# Designing a minibinder against a peptidylprolyl isomerase

The target was a eukaryotic peptidylprolyl isomerase.

Target sequence: MVLEKKIQRAGDGRTYPQAGQTCVVHYIGTLTDGTEFDNSRKNIHTPFEFKLGNGEVIKGWDVGVAQMSVGERSTLTCSPDFGYGSFGYPGCIPPNATLMFDIELIAIREA

Starting binder sequence: DFNELFNKLTEKEKRELAEEFAKVVKELKEKGEIAIPSPEDFKRILAEASKRVAKKNGGAEYFEKVKNRLKPYMSEKNKKFADEILKELENQ

A model of the two together, with the target as the first chain:
Amino acid sequence: MVLEKKIQRAGDGRTYPQAGQTCVVHYIGTLTDGTEFDNSRKNIHTPFEFKLGNGEVIKGWDVGVAQMSVGERSTLTCSPDFGYGSFGYPGCIPPNATLMFDIELIAIREA
Amino acid sequence: DFNELFNKLTEKEKRELAEEFAKVVKELKEKGEIAIPSPEDFKRILAEASKRVAKKNGGAEYFEKVKNRLKPYMSEKNKKFADEILKELENQ
């Protein structure tokens, strides 16, 4: 059971999102074999927004993005327990998949 | 958690639920109605897939039987979610 964050580009190191705030991100989601299952720049063409700690995203994001500062671009590696578990997301993500996300935290907005 | 409940299903039940879920995902994606995969859409798709499996297997009576078998493992959120699905099946 692992959630791992590896910084690719450092953020400001001081502006971190709090529960209830809206995070603004771009992301690319891949399986461990490199299969891309989602990409905010391709699929929605705008930054993706979600309320932190509200269960709008997988657990790996609620935990991992909370540890990112504005401007940070990081790889989050989410074991199945932090992702979609044994059920997966049939049609898209297989059972028991480890998910890798290239996430860029662009901004934080108030509720 | 849903994954704990899913793991308590029979192999047939698991397969049928996953198959119907995948069909709903494909349909919504083709209509441009979801960004895949979306945790917010997960519950909506799961509810629809569960209803489709139930309809193929006897409707509300089938779903209630499965729900009652899983009840000892359900959180209050799981129970509420399942009760909403049963109500929808009974009102179809």

Every structure and every effect on binding described here was predicted by computation, not measured.

## The binder loop and the helices facing target Phe87

The first variant combined Asn7Ser with Pro37Gly and was predicted to impair binding. Binder Asn7 had hydrogen-bonded to target Ser86, whereas serine found no lasting partner. In the binder loop, Pro37 had nestled against target Phe37, Asp38, Tyr84, Tyr89, Cys92 and Ile93, but glycine only grazed the surface. Losing the proline ring probably cost both packing and rigidity, although neither mutation was tested alone. The starting design remained the template, the best design so far and the basis for the next variant.

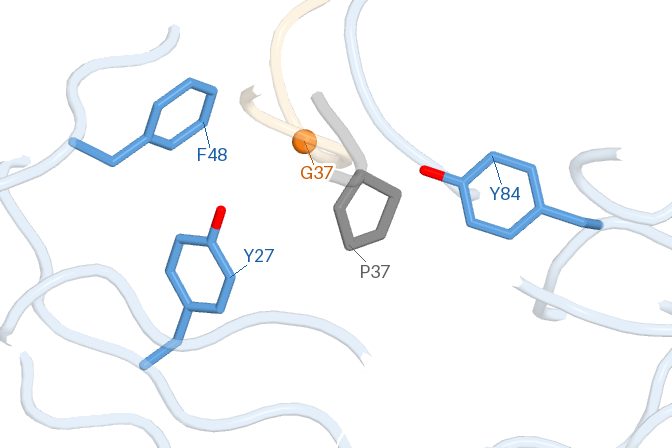
Pro37Gly near target Tyr27, Phe48 and Tyr84, with the old binder laid onto the new pose, the old side chain in gray, the new one in orange and target residues in blue. Each close-up shows one of several predicted models, with close polar atoms joined by dashes; a bond that most other predictions lack is treated as absent in the text.

Ala18Val and Phe42His together were predicted to improve binding. In the binder's second helix, valine kept alanine's contact with target Pro90 while offering more nonpolar surface. In the third helix, histidine lay against target Tyr84, Phe87 and Tyr89, as phenylalanine had, and added a hydrogen bond to the backbone of target Gly88. Binder Lys29 also gained a hydrogen bond to the backbone of target Phe37. Either mutation could have supplied the benefit, and both entered the template.

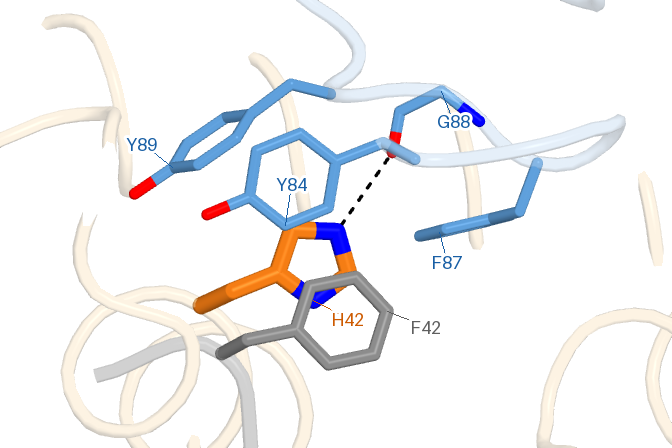
Phe42His among target Tyr84, Phe87, Gly88 and Tyr89.

Pairing Phe6Arg with Asp41Glu was predicted to impair binding severely. Arginine, in the binder's first helix, still touched target Phe87 and gained a hydrogen bond to target Ser86, while binder residue 41 remained at the fringe of target Tyr89. Binder Lys29 and Ile36 lost their contacts with target Phe37. A flexible, charged side chain may have been a poor substitute for an aromatic ring, but its effect was not isolated. The template was kept.

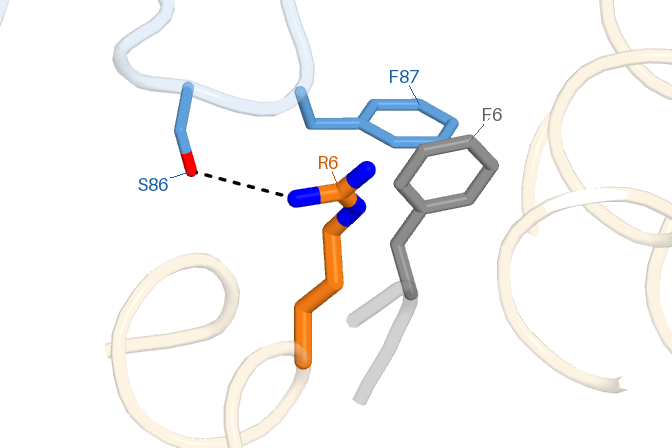
Phe6Arg beside target Ser86 and Phe87.

A variant carrying Val18Thr and Phe21Trp was predicted to impair binding greatly. Threonine preserved the contact with target Pro90. Binder Phe21 had spanned target Phe87, Tyr89 and Pro90, but tryptophan no longer met Phe87, and binder Asn3 lost a hydrogen bond to target Ser86. The larger ring may have shifted the helices, and the polar threonine may have suited its nonpolar neighbour less well. Neither mutation was retained.

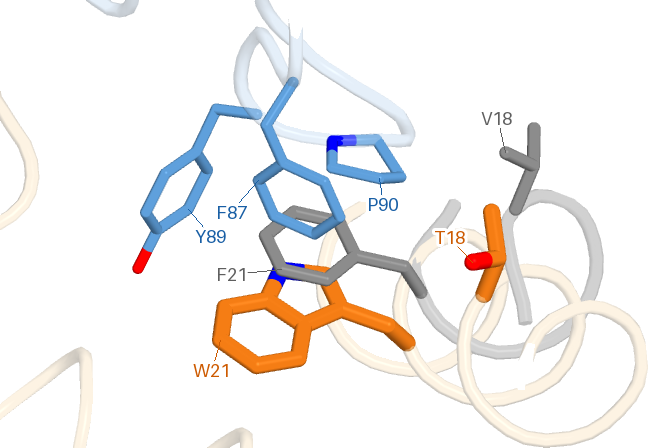
Phe21Trp and Val18Thr with target Phe87, Tyr89 and Pro90.

Phe21Trp was next combined with Ile34Trp, and this too was predicted to impair binding strongly. Here binder Trp21 retained all of phenylalanine's partners, and Trp34 rested on target Tyr89 and Cys92, where isoleucine had only brushed Tyr89. Binder Asn3, however, lost contacts with target Gly85 and the Ser86 backbone. The shared mutation suggested that position 21 had little room for a larger ring, even when local contacts survived. The template stayed as it was.

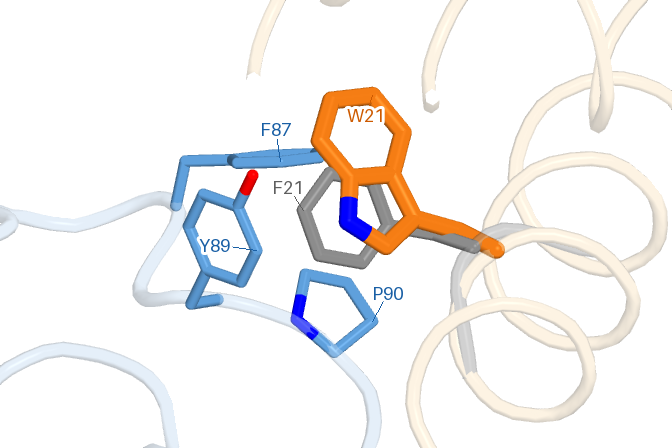
Phe21Trp against target Phe87, Tyr89 and Pro90.

On its own, Ala35Asp was predicted to impair binding. This binder loop alanine had sat against target Phe48, while aspartate left that ring and made only glancing contact with target Asn43. The backbone of neighbouring binder Ile36 lost its hydrogen bonds to target Asp38 and Tyr84. A carboxylate is costly to remove from water, and in this template it apparently found no partners to repay that cost. The mutation was set aside.

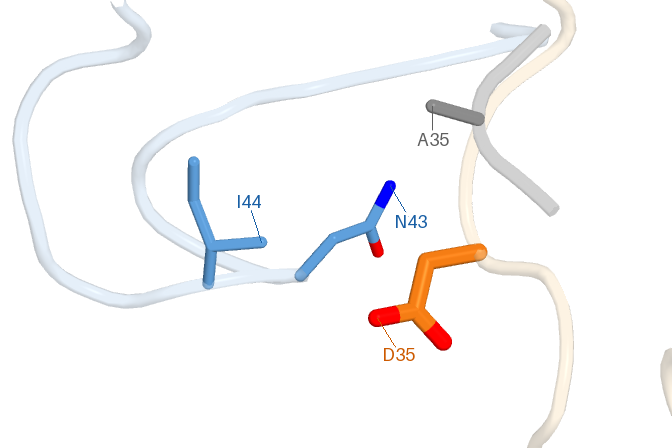
Ala35Asp near target Asn43 and Ile44, with the old binder laid onto the new pose.

## The helical faces, from target Gly55 to Pro90

The combination of Asn3Ile, Val25Asn and His42Ile was predicted to impair binding severely. No reliable arrangement of the complex emerged, so only the old contacts could be interpreted. Binder Asn3 had hydrogen-bonded to target Ser86 and the Phe87 backbone, binder Val25 had covered target Tyr89, and binder His42 had lain among the target's aromatic rings. The variant thus removed a polar anchor, a nonpolar contact and a ring at once, and any of these might have mattered. It was discarded.

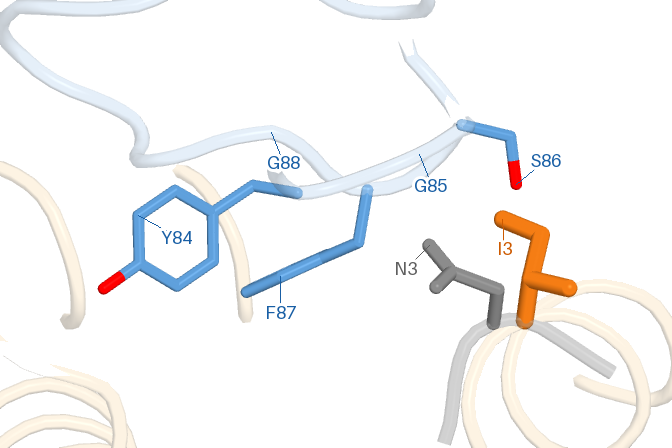
Asn3Ile near target Tyr84, Gly85, Ser86, Phe87 and Gly88, with the variant laid onto the earlier design's pose.

Introducing Phe21Ile with Pro39Asp was predicted to impair binding markedly. Again the binder could not be placed with confidence. Its Pro39, at the start of the third helix, had rested on target Val57 and Ile58, nonpolar residues unlikely to welcome a charge. Isoleucine at binder position 21 lacked the broad ring that had bridged target Phe87, Tyr89 and Pro90. Both explanations were plausible, and the template was unchanged.

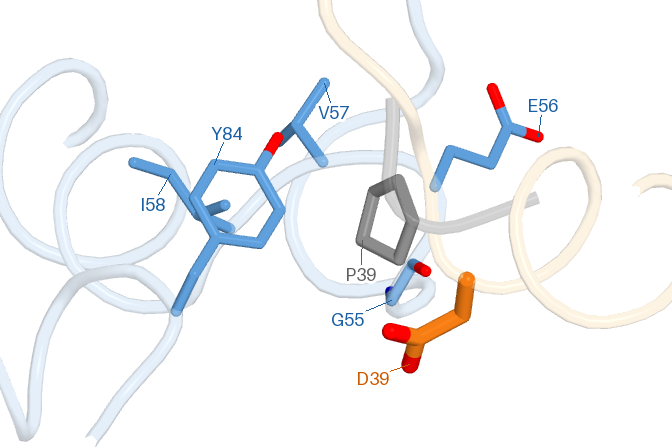
Pro39Asp with target Gly55, Glu56, Val57, Ile58 and Tyr84.

Phe6Asp together with Phe21Leu was also predicted to impair binding greatly. The modelled complex was too uncertain to assign new contacts. Both binder phenylalanines had pressed against target Phe87, so replacing them probably dismantled much of the aromatic surface around that residue. Leucine preserved hydrophobicity but not shape, although its effect could not be separated from that of the new charge. Neither mutation went forward.

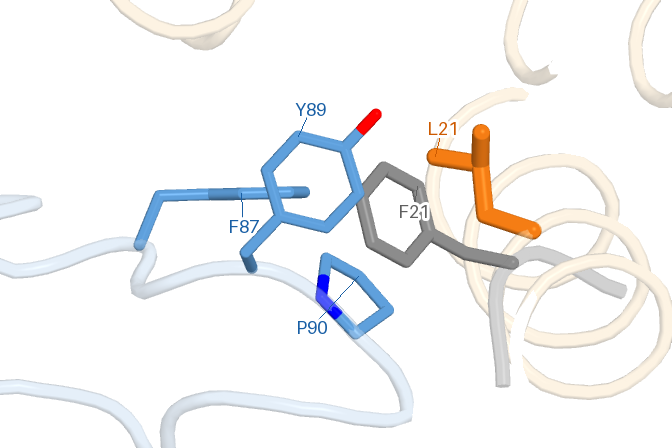
Phe21Leu beside target Phe87, Tyr89 and Pro90.

The single mutation Leu46Tyr was predicted to impair binding. Leucine, in the binder's third helix, had scarcely reached target Phe87, whereas tyrosine made fuller contact with it. The contacts therefore did not explain the result, a reminder that touching more of the target need not help. Leu46 stayed in the template.

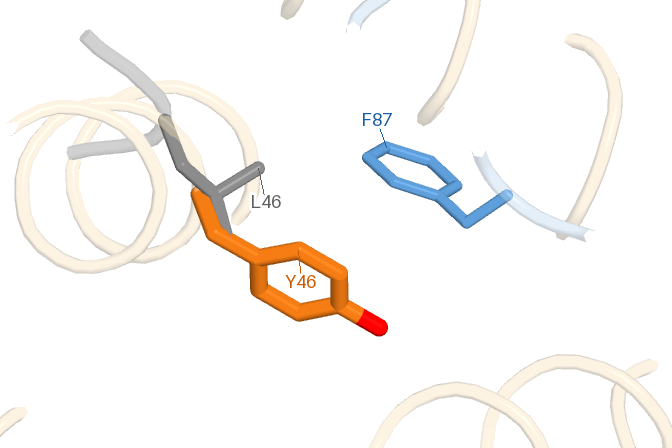
Leu46Tyr next to target Phe87.

Pro39Thr, made alone, was predicted to improve binding. Threonine kept the packing against target Val57 and Ile58 and added hydrogen bonds to the backbone of target Gly55 and Glu56. Its own backbone also bonded to that of Glu56. Proline has neither a hydroxyl nor an amide hydrogen, so the gain plausibly came from satisfying the target's backbone while retaining a small nonpolar surface. Nearby, binder Pro37 gained contact with target Phe101. Thr39 became part of the template.

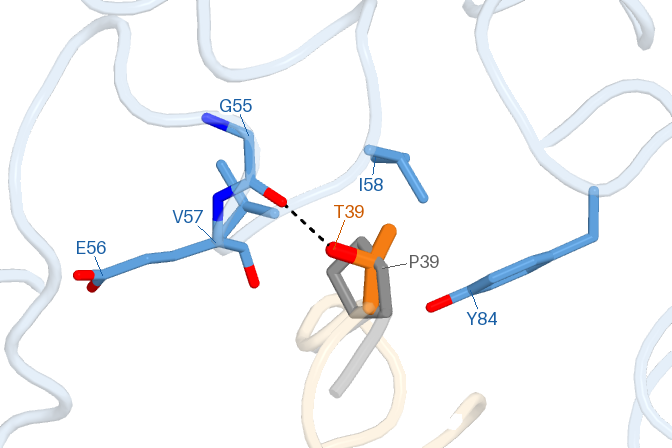
Pro39Thr with target Gly55, Glu56, Val57, Ile58 and Tyr84.

## The rim of the interface and the binder loop

With Glu40Pro and Leu46Ile, predicted binding was essentially unchanged. Proline lay against target Glu56 as glutamate had, and isoleucine made closer contact with target Phe87 than leucine. Binder Thr39 lost its side-chain hydrogen bond to the backbone of target Glu56. Small gains and losses may have cancelled, and the variant was not adopted.

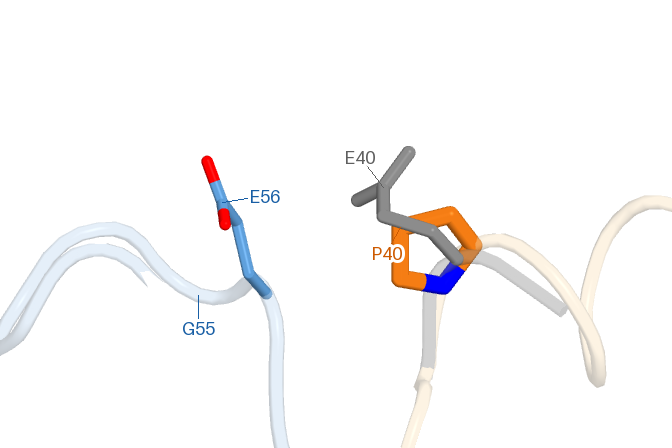
Glu40Pro beside target Gly55 and Glu56.

Ile34Phe was predicted to leave binding about the same. Binder Ile34 had only skimmed target Ile44 and Tyr89, and phenylalanine settled more fully on Tyr89. Elsewhere, binder Asn7 gained a hydrogen bond to target Ser86, while binder Lys29 and Pro37 lost theirs to target Phe37 and Tyr84, respectively. The exchange appeared to be even, and the template kept isoleucine.

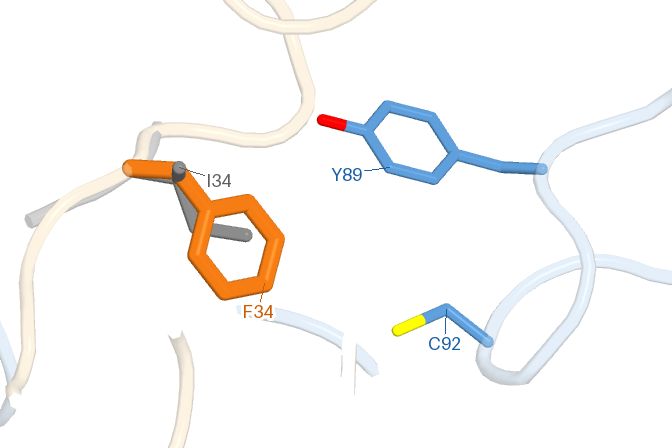
Ile34Phe near target Tyr89 and Cys92.

Ala22Arg, Val25Thr and Ala35Ser jointly made little difference to predicted binding. Arginine extended alanine's contact with target Pro90 to Gly91. Threonine, similar in shape to valine, stayed on target Tyr89 and added a hydrogen bond to the Pro90 backbone, while serine remained against target Phe48. These binder positions seemed to tolerate polar groups when packing was preserved. None of the mutations was carried forward.

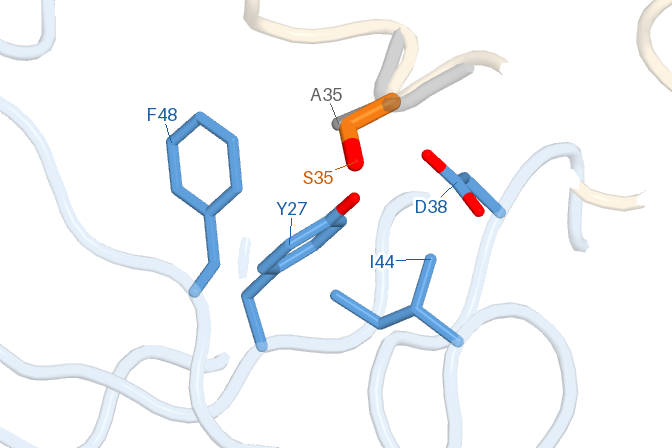
Ala35Ser among target Tyr27, Asp38, Ile44 and Phe48.

The mutation Ile45Val had almost no predicted effect on binding. Binder Ile45 had leaned on target Tyr89, which the shorter valine hardly reached. That contact was apparently dispensable, perhaps because binder Phe21, Val25 and His42 also surrounded the same ring. The template retained Ile45.

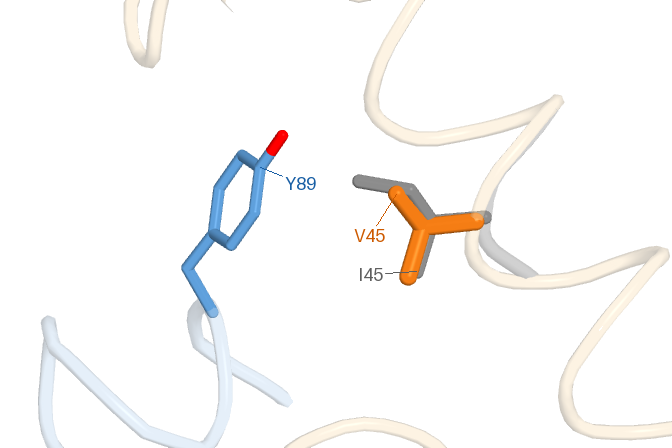
Ile45Val next to target Tyr89.

For Phe2Ile, binding was predicted to stay much as it was. Binder Phe2 had touched target Phe87, and isoleucine made no persistent contact with the target. Binder Asn7 gained a hydrogen bond to target Ser86 as binder Asn3 lost one. The ring near the binder's amino terminus thus seemed to contribute little, and the template was left alone.

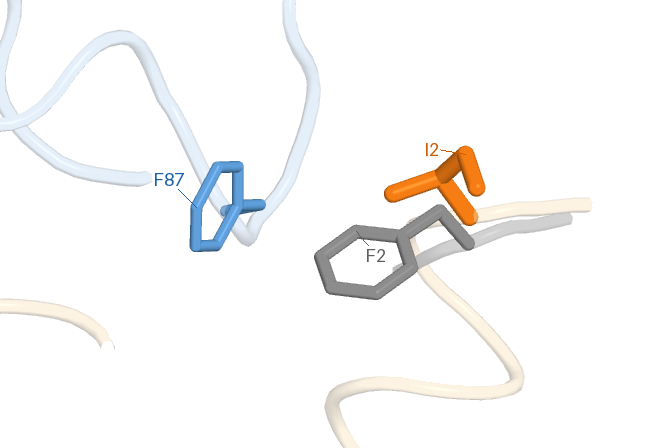
Phe2Ile next to target Phe87.

A variant combining Ala35Asp, Glu40Asp and His42Phe was predicted to improve binding. This time binder Asp35 stayed against target Phe48, met the Tyr27 ring, and hydrogen-bonded to Tyr27 and Asn43, despite the like charge of target Asp38 nearby. Binder Lys29 formed a salt bridge with that Asp38, possibly easing the repulsion, and the backbones of binder Gly32 and Ile34 bonded to target Ile44 and Asn43, respectively. Binder Asp40 largely withdrew from target Glu56, another like charge, while binder Phe42 kept the aromatic contacts without the bond to target Gly88.

Ala35Asp alone had been unfavourable in an earlier template, so its fit here may have depended on Thr39 or the accompanying mutations. No single change could be credited, and all three were kept.

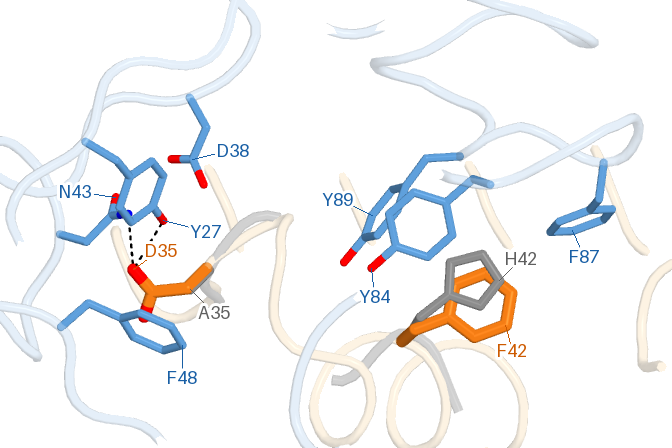
Ala35Asp and His42Phe with target Tyr27, Asp38, Asn43, Phe48, Tyr84, Phe87 and Tyr89.

## The interface as a whole

That variant was the best overall and was predicted to bind far better than the starting design. It carried Ala18Val, Ala35Asp, Pro39Thr and Glu40Asp, with position 42 restored to phenylalanine.

Final binder sequence: DFNELFNKLTEKEKRELVEEFAKVVKELKEKGEIDIPSTDDFKRILAEASKRVAKKNGGAEYFEKVKNRLKPYMSEKNKKFADEILKELENQ

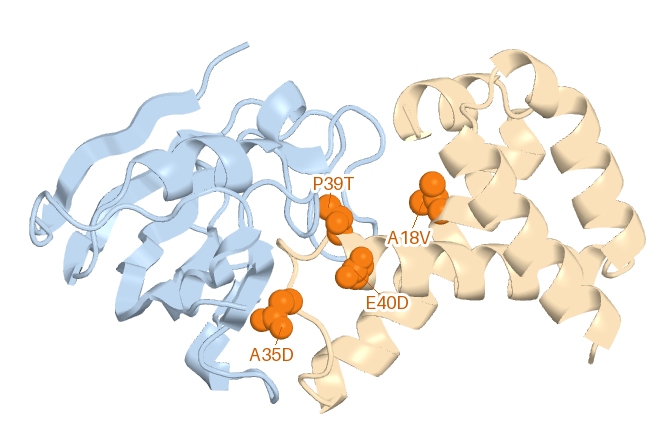
The whole final complex, with the target in pale blue, the binder in pale orange and the side chains that differ from the start as orange spheres.

The predictions favored a binder that enclosed target Phe87, Tyr89 and Pro90 in a largely nonpolar surface: phenylalanine at binder positions 6 and 21, phenylalanine or histidine at 42, and compact side chains such as valine at 18 and 25. Binder Asn3 secured the edge of this patch through hydrogen bonds to the target backbone. Most of these preferences were inferred from combined mutations.

In and beside the binder loop, the predictions favored Pro37, which ended up against target Tyr27, Trp61 and Phe101, and Thr39, which bonded to the target backbone at Gly55 and Glu56 and was the only improvement traced to a single mutation. Aspartate at binder position 35 appeared suitable only where it had hydrogen-bonding partners and binder Lys29 was paired with target Asp38. Binder positions 2, 22, 40 and 45 tolerated the substitutions tried, as did 34 with phenylalanine.

The predictions disfavored variants that replaced binder Phe21, put a charge at 6 or 39, introduced glycine at 37 or placed tyrosine at 46. Added contact at the rim brought no predicted gain by itself.